# Shaping a minibinder against a Micromonosporaceae flavoprotein domain

A loop histidine, able both to pack with its ring and to form hydrogen bonds, marked the site studied here. The target was a flavoprotein domain-containing protein from Micromonosporaceae, possibly just one domain of it, and the starting design was a 68-residue minibinder that met it with two helices.

Target sequence: MSHPSNTKNLCVVVCGAGPAPHVATLVSLAQADGWTVRLIATPAGLEMIDTAALEQQSGAPIRAHFQQAGTPRLRSSATADALIVAPATYNTINKLALGVNDTYALNVIAESIGYGTPVSILPFVNSALAARRPFERAVAALRDEGVQIIYGPGQWVAHPRGTGGQHLATFPWRAALAAVTPQ

Starting binder sequence: DRDRDRDGDGGGDDDRKRRLKKLAIRIYSKYMTPVNLKYEAGELTPEELAPAIAMADIFSAIMEYLDQ

Every structure and binding outcome here came from prediction, and nothing was measured.

The binder's first helix ran from the target's Met48 and Ile49, past its Pro21 and that histidine, His22, to its Leu29 and Arg174. The second helix lay against target Gly165, Gln166, Leu168 and Pro21. Each variant was made from the running best and compared with it, and its changes were carried forward only if it replaced that design. Below, residues belong to the binder unless assigned to the target.

## p.Glu47Pro/p.Ser60Glu

Proline at 47 with glutamate at 60 was predicted to weaken binding. Both sat in the second helix. Position 47 made no stable target contact in either form, while Glu60 rested against target Leu168, which serine had only grazed. Proline may have disturbed the helix, or a charge may have suited the leucine poorly. The starting design remained the running best.

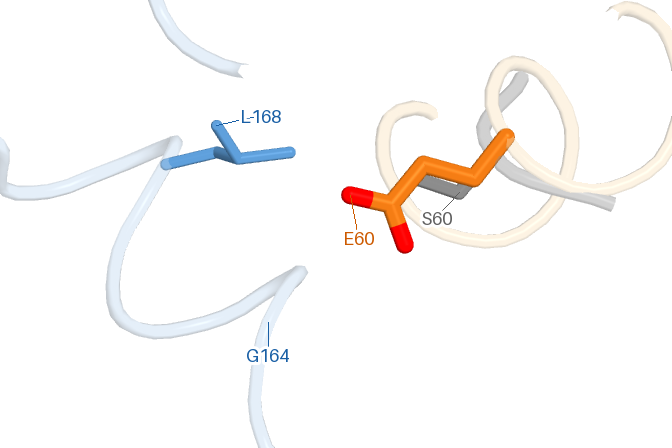
The p.Ser60Glu change, with the old side chain in gray, the new one in orange, and target Gly164 and Leu168 in blue. These views use one predicted model apiece and draw its polar contacts as dashes; the text goes by what most predictions agree on, which may be fewer bonds.

## p.Thr33Asn/p.Phe59Leu

Asparagine at 33 and leucine at 59 were together predicted to impair binding. In the first helix, Thr33 had packed against target Ala24, whereas asparagine only brushed target Ala24 and Thr25. In the second, Leu59 kept phenylalanine's contact with target Pro21. Looser nonpolar packing may have outweighed a new hydrogen bond from Lys22 to the backbone of target Ile49.

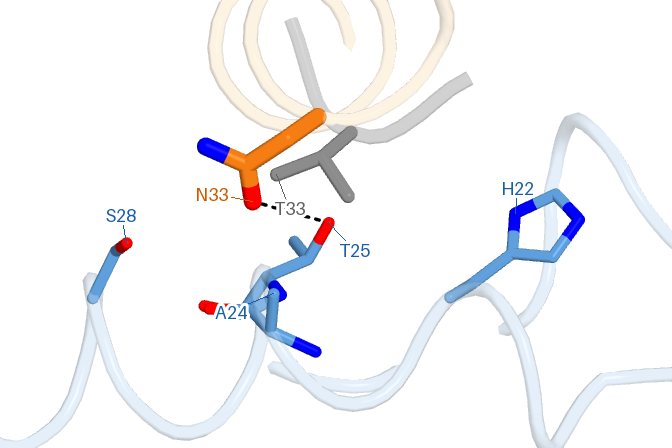
The p.Thr33Asn change beside target His22, Ala24, Thr25 and Ser28.

## p.Leu37Thr/p.Glu40Trp

Placing threonine at 37 and tryptophan at 40 was predicted to weaken binding greatly. Leu37, in the first helix, had covered target Thr25, Ser28 and Leu29, but the shorter threonine held none of them. Glu40 had touched target Leu29 and Arg174 and hydrogen-bonded to the backbone of target Trp173. Tryptophan instead lay against target Thr170 and Pro172 and bonded to the backbone of target Phe171. These loop contacts apparently could not replace the hold on the target's helices.

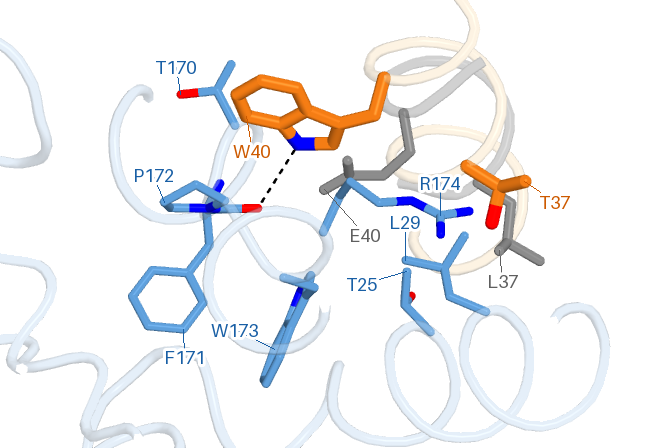
The p.Leu37Thr/p.Glu40Trp changes with target Thr25, Leu29 and Thr170 through Arg174.

## p.Asn36Ser/p.Asp57Glu

With serine at 36 and glutamate at 57, the variant was predicted to strengthen binding. In the first helix, Ser36 kept asparagine's packing and hydrogen bond with target Thr25 but gave up bonds to target His22 and the Ala169 backbone. In the second, Glu57 lost aspartate's bond to the backbone of target Gly165 and only skimmed target Gln166.

Such losses did not explain the gain. The small serine may have let the helix settle more comfortably, though neither change was tested alone. Both were carried forward in the new running best.

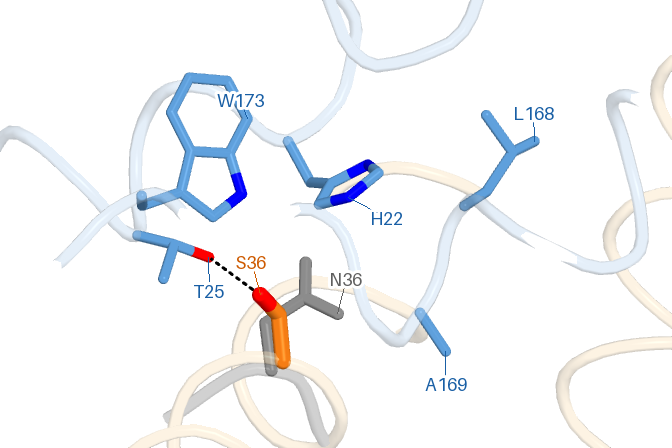
The p.Asn36Ser change among target His22, Thr25, Ala169 and Trp173.

## p.Met32Ser/p.Thr33Phe

Serine at 32 next to phenylalanine at 33 was predicted to impair binding severely. Met32, in the first helix, had bridged target His22 and Ala169, while serine scarcely reached target Pro21 and His22. Phe33 extended threonine's contact with target Ala24 to target Thr25 and Ser28, but the binder shifted and Leu37 left target Leu29. Removing bulk at one position and adding it next door probably unseated the helix.

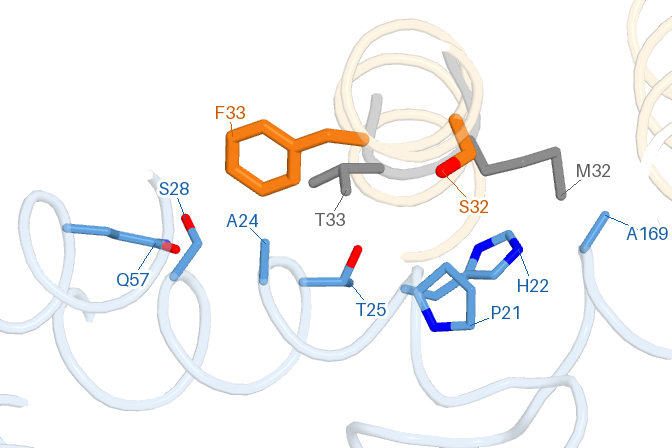
The p.Met32Ser/p.Thr33Phe changes near target His22, Ala24, Thr25, Ser28 and Ala169.

## p.Ile25Val/p.Leu49Phe

The pairing of valine at 25 and phenylalanine at 49 was predicted to weaken binding sharply. Val25, in the first helix, still met target Met48 and Ile49. Phe49, in the second, pressed on target Ala169, which leucine had only brushed. Glu40 gained a salt bridge to target Arg174 but lost its bonds to the backbone of target Trp173 and Arg174, and Ile53 left target Gln166. The larger ring may have disturbed these other contacts.

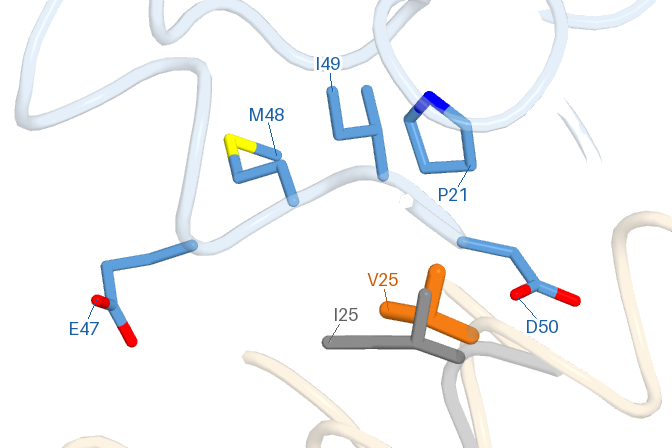
The p.Ile25Val change facing target Pro21, Met48, Ile49 and Asp50.

## p.Arg26Lys/p.Ala56Leu

Introducing lysine at 26 and leucine at 56 was predicted to impair binding greatly. Arg26, in the first helix, had lain against target Asp50, which lysine hardly reached despite keeping the charge. Leu56, in the second, added target Ala169 to alanine's contacts with target Gly165 and Leu168, while Glu40 lost its bond to the backbone of target Arg174. Leucine may have been too bulky for this space.

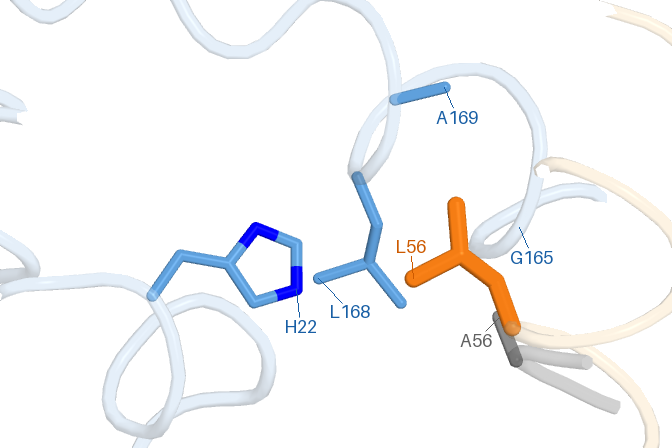
The p.Ala56Leu change with target His22, Gly165, Leu168 and Ala169.

## p.Pro34Lys/p.Asp67Ser

Lysine at 34 with serine at 67 was predicted to improve binding. Neither position had a lasting target contact before or after. Elsewhere, Ile25 gained packing against target Asp50, while Glu40 stopped packing against target Arg174 and Ala56 against target Gly165. The contacts offered no clear explanation. Proline lacks the backbone hydrogen that a helix normally uses, so replacing it may have steadied the first helix, but the change near the end of the second could also have contributed. This variant became the running best.

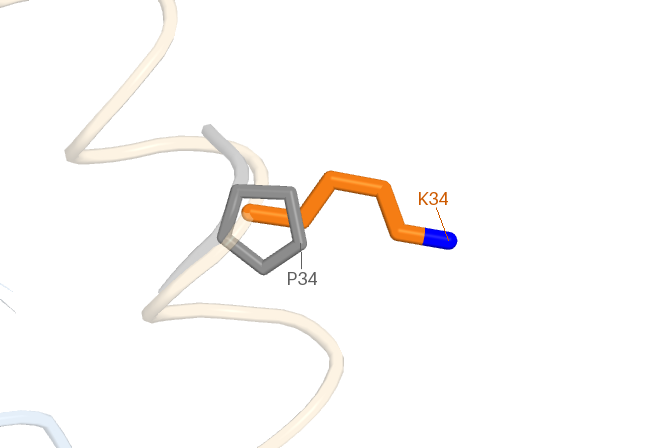
The p.Pro34Lys change, with no target residue near enough to be drawn.

## p.Ile25Lys/p.Glu40Arg

A variant bearing lysine at 25 and arginine at 40 was predicted to weaken binding drastically. It could not be placed reliably on the target, so its contacts were unknown. Ile25 had packed against target Met48, Ile49 and Asp50. In the running best, Glu40 had bonded to the backbone of target Trp173 and Arg174 and formed a salt bridge with the latter. Charging a hydrophobic contact and setting arginine against arginine could each have been costly.

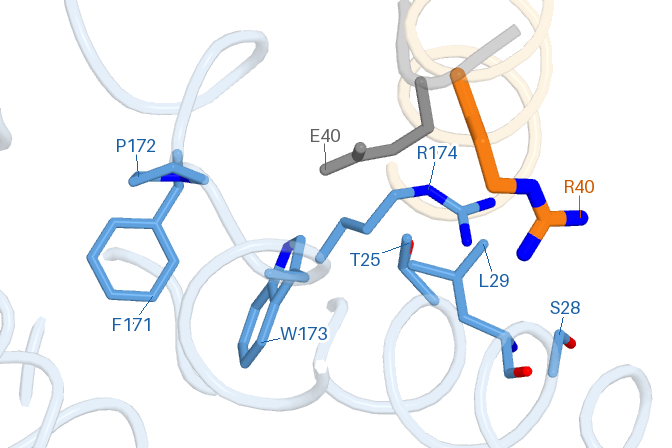
The p.Glu40Arg change laid onto the earlier design's pose, near target Leu29, Trp173 and Arg174.

## p.Met32Tyr/p.Phe59Glu

Tyrosine at 32 and glutamate at 59 were predicted to impair binding by a wide margin. Met32 had reached target His22, Leu168 and Ala169, but tyrosine kept only the histidine. Glu59 traded packing against target Pro21 for a hydrogen bond to target His22. The binder moved, and Ser36 lost its bond to target Thr25. This patch seemed to prefer nonpolar packing, with flexible methionine fitting where a rigid ring did not.

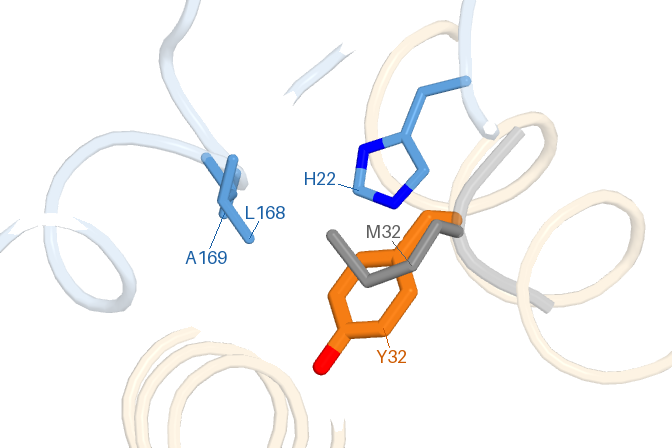
The p.Met32Tyr change beside target His22, Leu168 and Ala169.

## p.Ser36Thr/p.Ile53Thr

Threonine at both 36 and 53 was predicted to weaken binding. In the running best, Ser36 hydrogen-bonded to target Thr25 and Trp173. Threonine kept the first bond, lost the second and added packing against target His22 and Ala169, while Leu37 left target Leu29. Thr53, in the second helix, still met target Gln166. The extra methyl group at 36 may have caused crowding, although the smaller side chain at 53 could also have mattered.

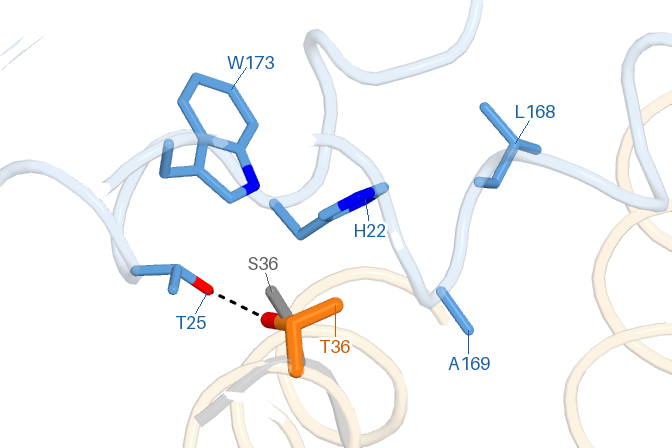
The p.Ser36Thr change among target His22, Thr25, Ala169 and Trp173.

## p.Ser36Leu/p.Leu49Lys

Putting leucine at 36 and lysine at 49 was predicted to impair binding severely. Leu36 touched target His22, Thr25 and Ala169 but could not make serine's hydrogen bonds, and Lys49 lost a faint contact with target Ala169. The binder shifted, and Met32 came away from target Leu168 and Ala169, consistent with too much bulk at 36.

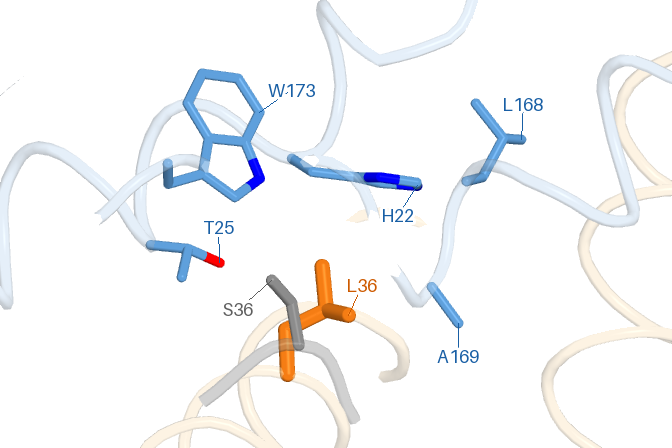
The p.Ser36Leu change with target His22, Thr25, Leu168, Ala169 and Trp173.

## p.Arg26Thr/p.Thr33Phe

Together, threonine at 26 and phenylalanine at 33 were predicted to weaken binding. Thr26 replaced arginine's packing against target Asp50 with a hydrogen bond. Phe33 again spread from target Ala24 onto target Thr25 and Ser28, and Leu37 lost target Ser28 and Leu29. Both variants containing Phe33 cost Leu37 some contact, suggesting that the ring competed with its neighbor one helical turn away.

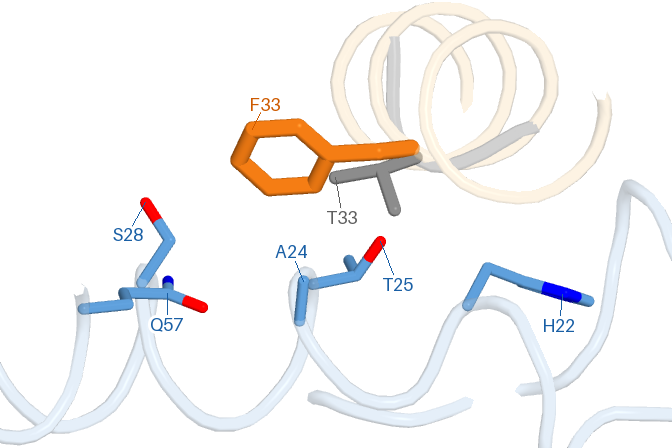
The p.Thr33Phe change near target Ala24, Thr25 and Ser28.

## p.Ser36Pro/p.Tyr39Phe

With proline at 36 and phenylalanine at 39, the variant was predicted to impair binding greatly. Pro36 lay against target His22 and Thr25 without serine's hydrogen bonds, while Phe39 kept tyrosine's contact with target Thr170. The binder changed position, and Met32 and Leu37 each lost some packing. A distorted first helix and the missing hydroxyl at 36 were plausible causes, though neither change was isolated.

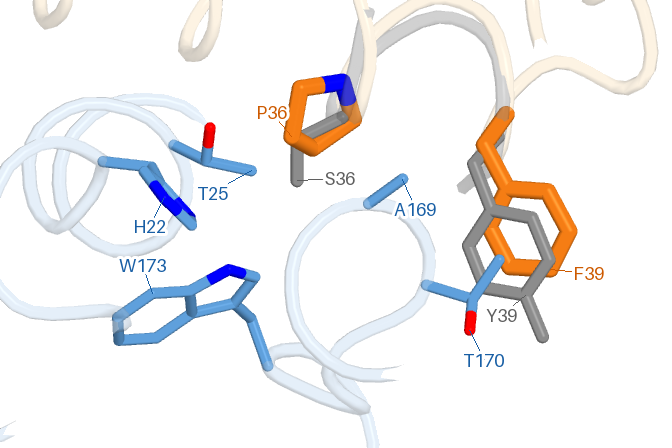
The p.Ser36Pro/p.Tyr39Phe changes with target His22, Thr25, Thr170 and Trp173.

## p.Tyr28Gln/p.Ser36Val

Glutamine at 28 combined with valine at 36 was predicted to weaken binding sharply. Tyr28, in the first helix, had rested on target Pro21, whereas glutamine met target His22. Val36 touched target Thr25 and Ala169 but lacked serine's hydrogen bonds, and the binder shifted. Aromatic rings pack well against proline, so both the lost ring and the lost serine hydroxyl may have mattered.

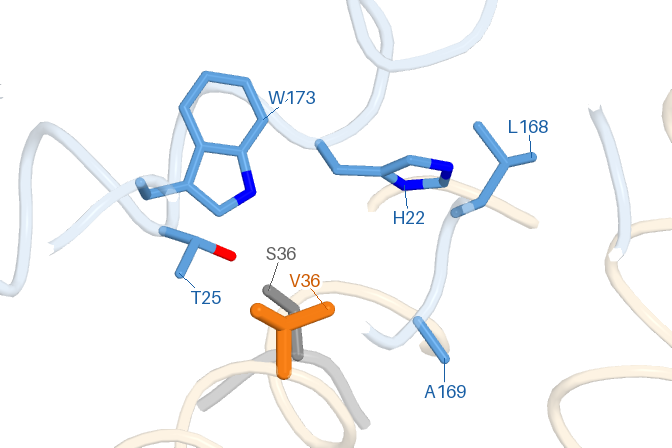
The p.Ser36Val change among target His22, Thr25, Ala169 and Trp173.

## p.Tyr28Pro/p.Phe59Trp

Introducing proline at 28 and tryptophan at 59 was predicted to impair binding severely. Both original rings had packed against target Pro21, and neither replacement held a stable contact. The binder moved, and Ser36 lost its bond to target Thr25. Proline may have bent the first helix, and tryptophan may have been too large for phenylalanine's place.

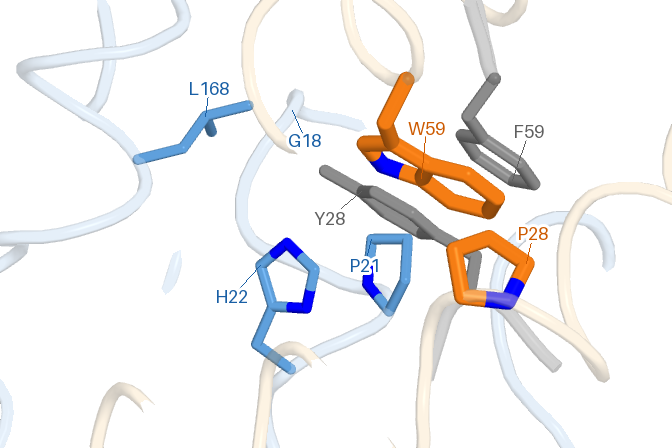
The p.Tyr28Pro/p.Phe59Trp changes near target Gly18, Pro21, His22 and Leu168.

## What this target wants from a binder

The overall best design carried p.Pro34Lys/p.Asn36Ser/p.Asp57Glu/p.Asp67Ser. Together these changes were predicted to strengthen binding greatly over the start, and the interface was modelled with confidence.

Final binder sequence: DRDRDRDGDGGGDDDRKRRLKKLAIRIYSKYMTKVSLKYEAGELTPEELAPAIAMAEIFSAIMEYLSQ

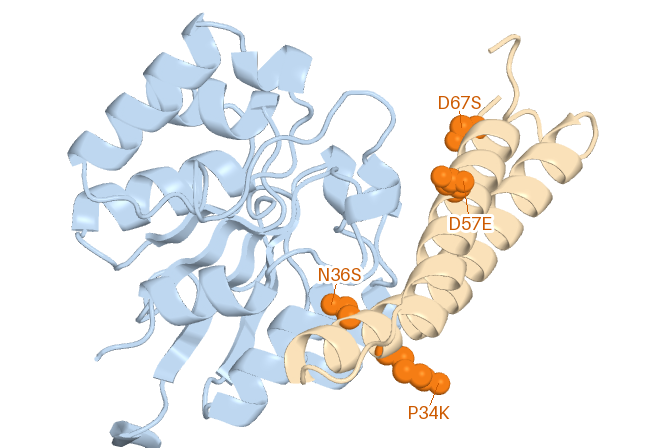
The whole final complex, with the target in pale blue, the binder in pale orange and side chains that differ from the start as orange spheres.

Because changes came in pairs, preferences at single positions remained inferences. The predictions favored an interface carried mainly by the first helix, with hydrophobic side chains of fitting size: Ile25 on target Met48 and Ile49, flexible Met32 across target His22, Leu168 and Ala169, and Leu37 on target Thr25, Ser28 and Leu29. Aromatic Tyr28 and Phe59 shared target Pro21. Arg26, Tyr39 and Ile53 added packing against target Asp50, Thr170 and Gln166, respectively, and Ser29 bonded to the backbone of target Pro21.

For polar anchors, the predictions favored a small hydroxyl side chain at 36, bonding to target Thr25 and Trp173, and glutamate at 40, engaging the backbone of target Trp173 and Arg174 as well as that arginine's charge. They disfavored variants with extra bulk at 33, 36 or 56, positive charge at 25 and 40, or a new proline in either helix. Added contacts were a poor guide, since a larger side chain often touched more of the target while other residues lost their hold.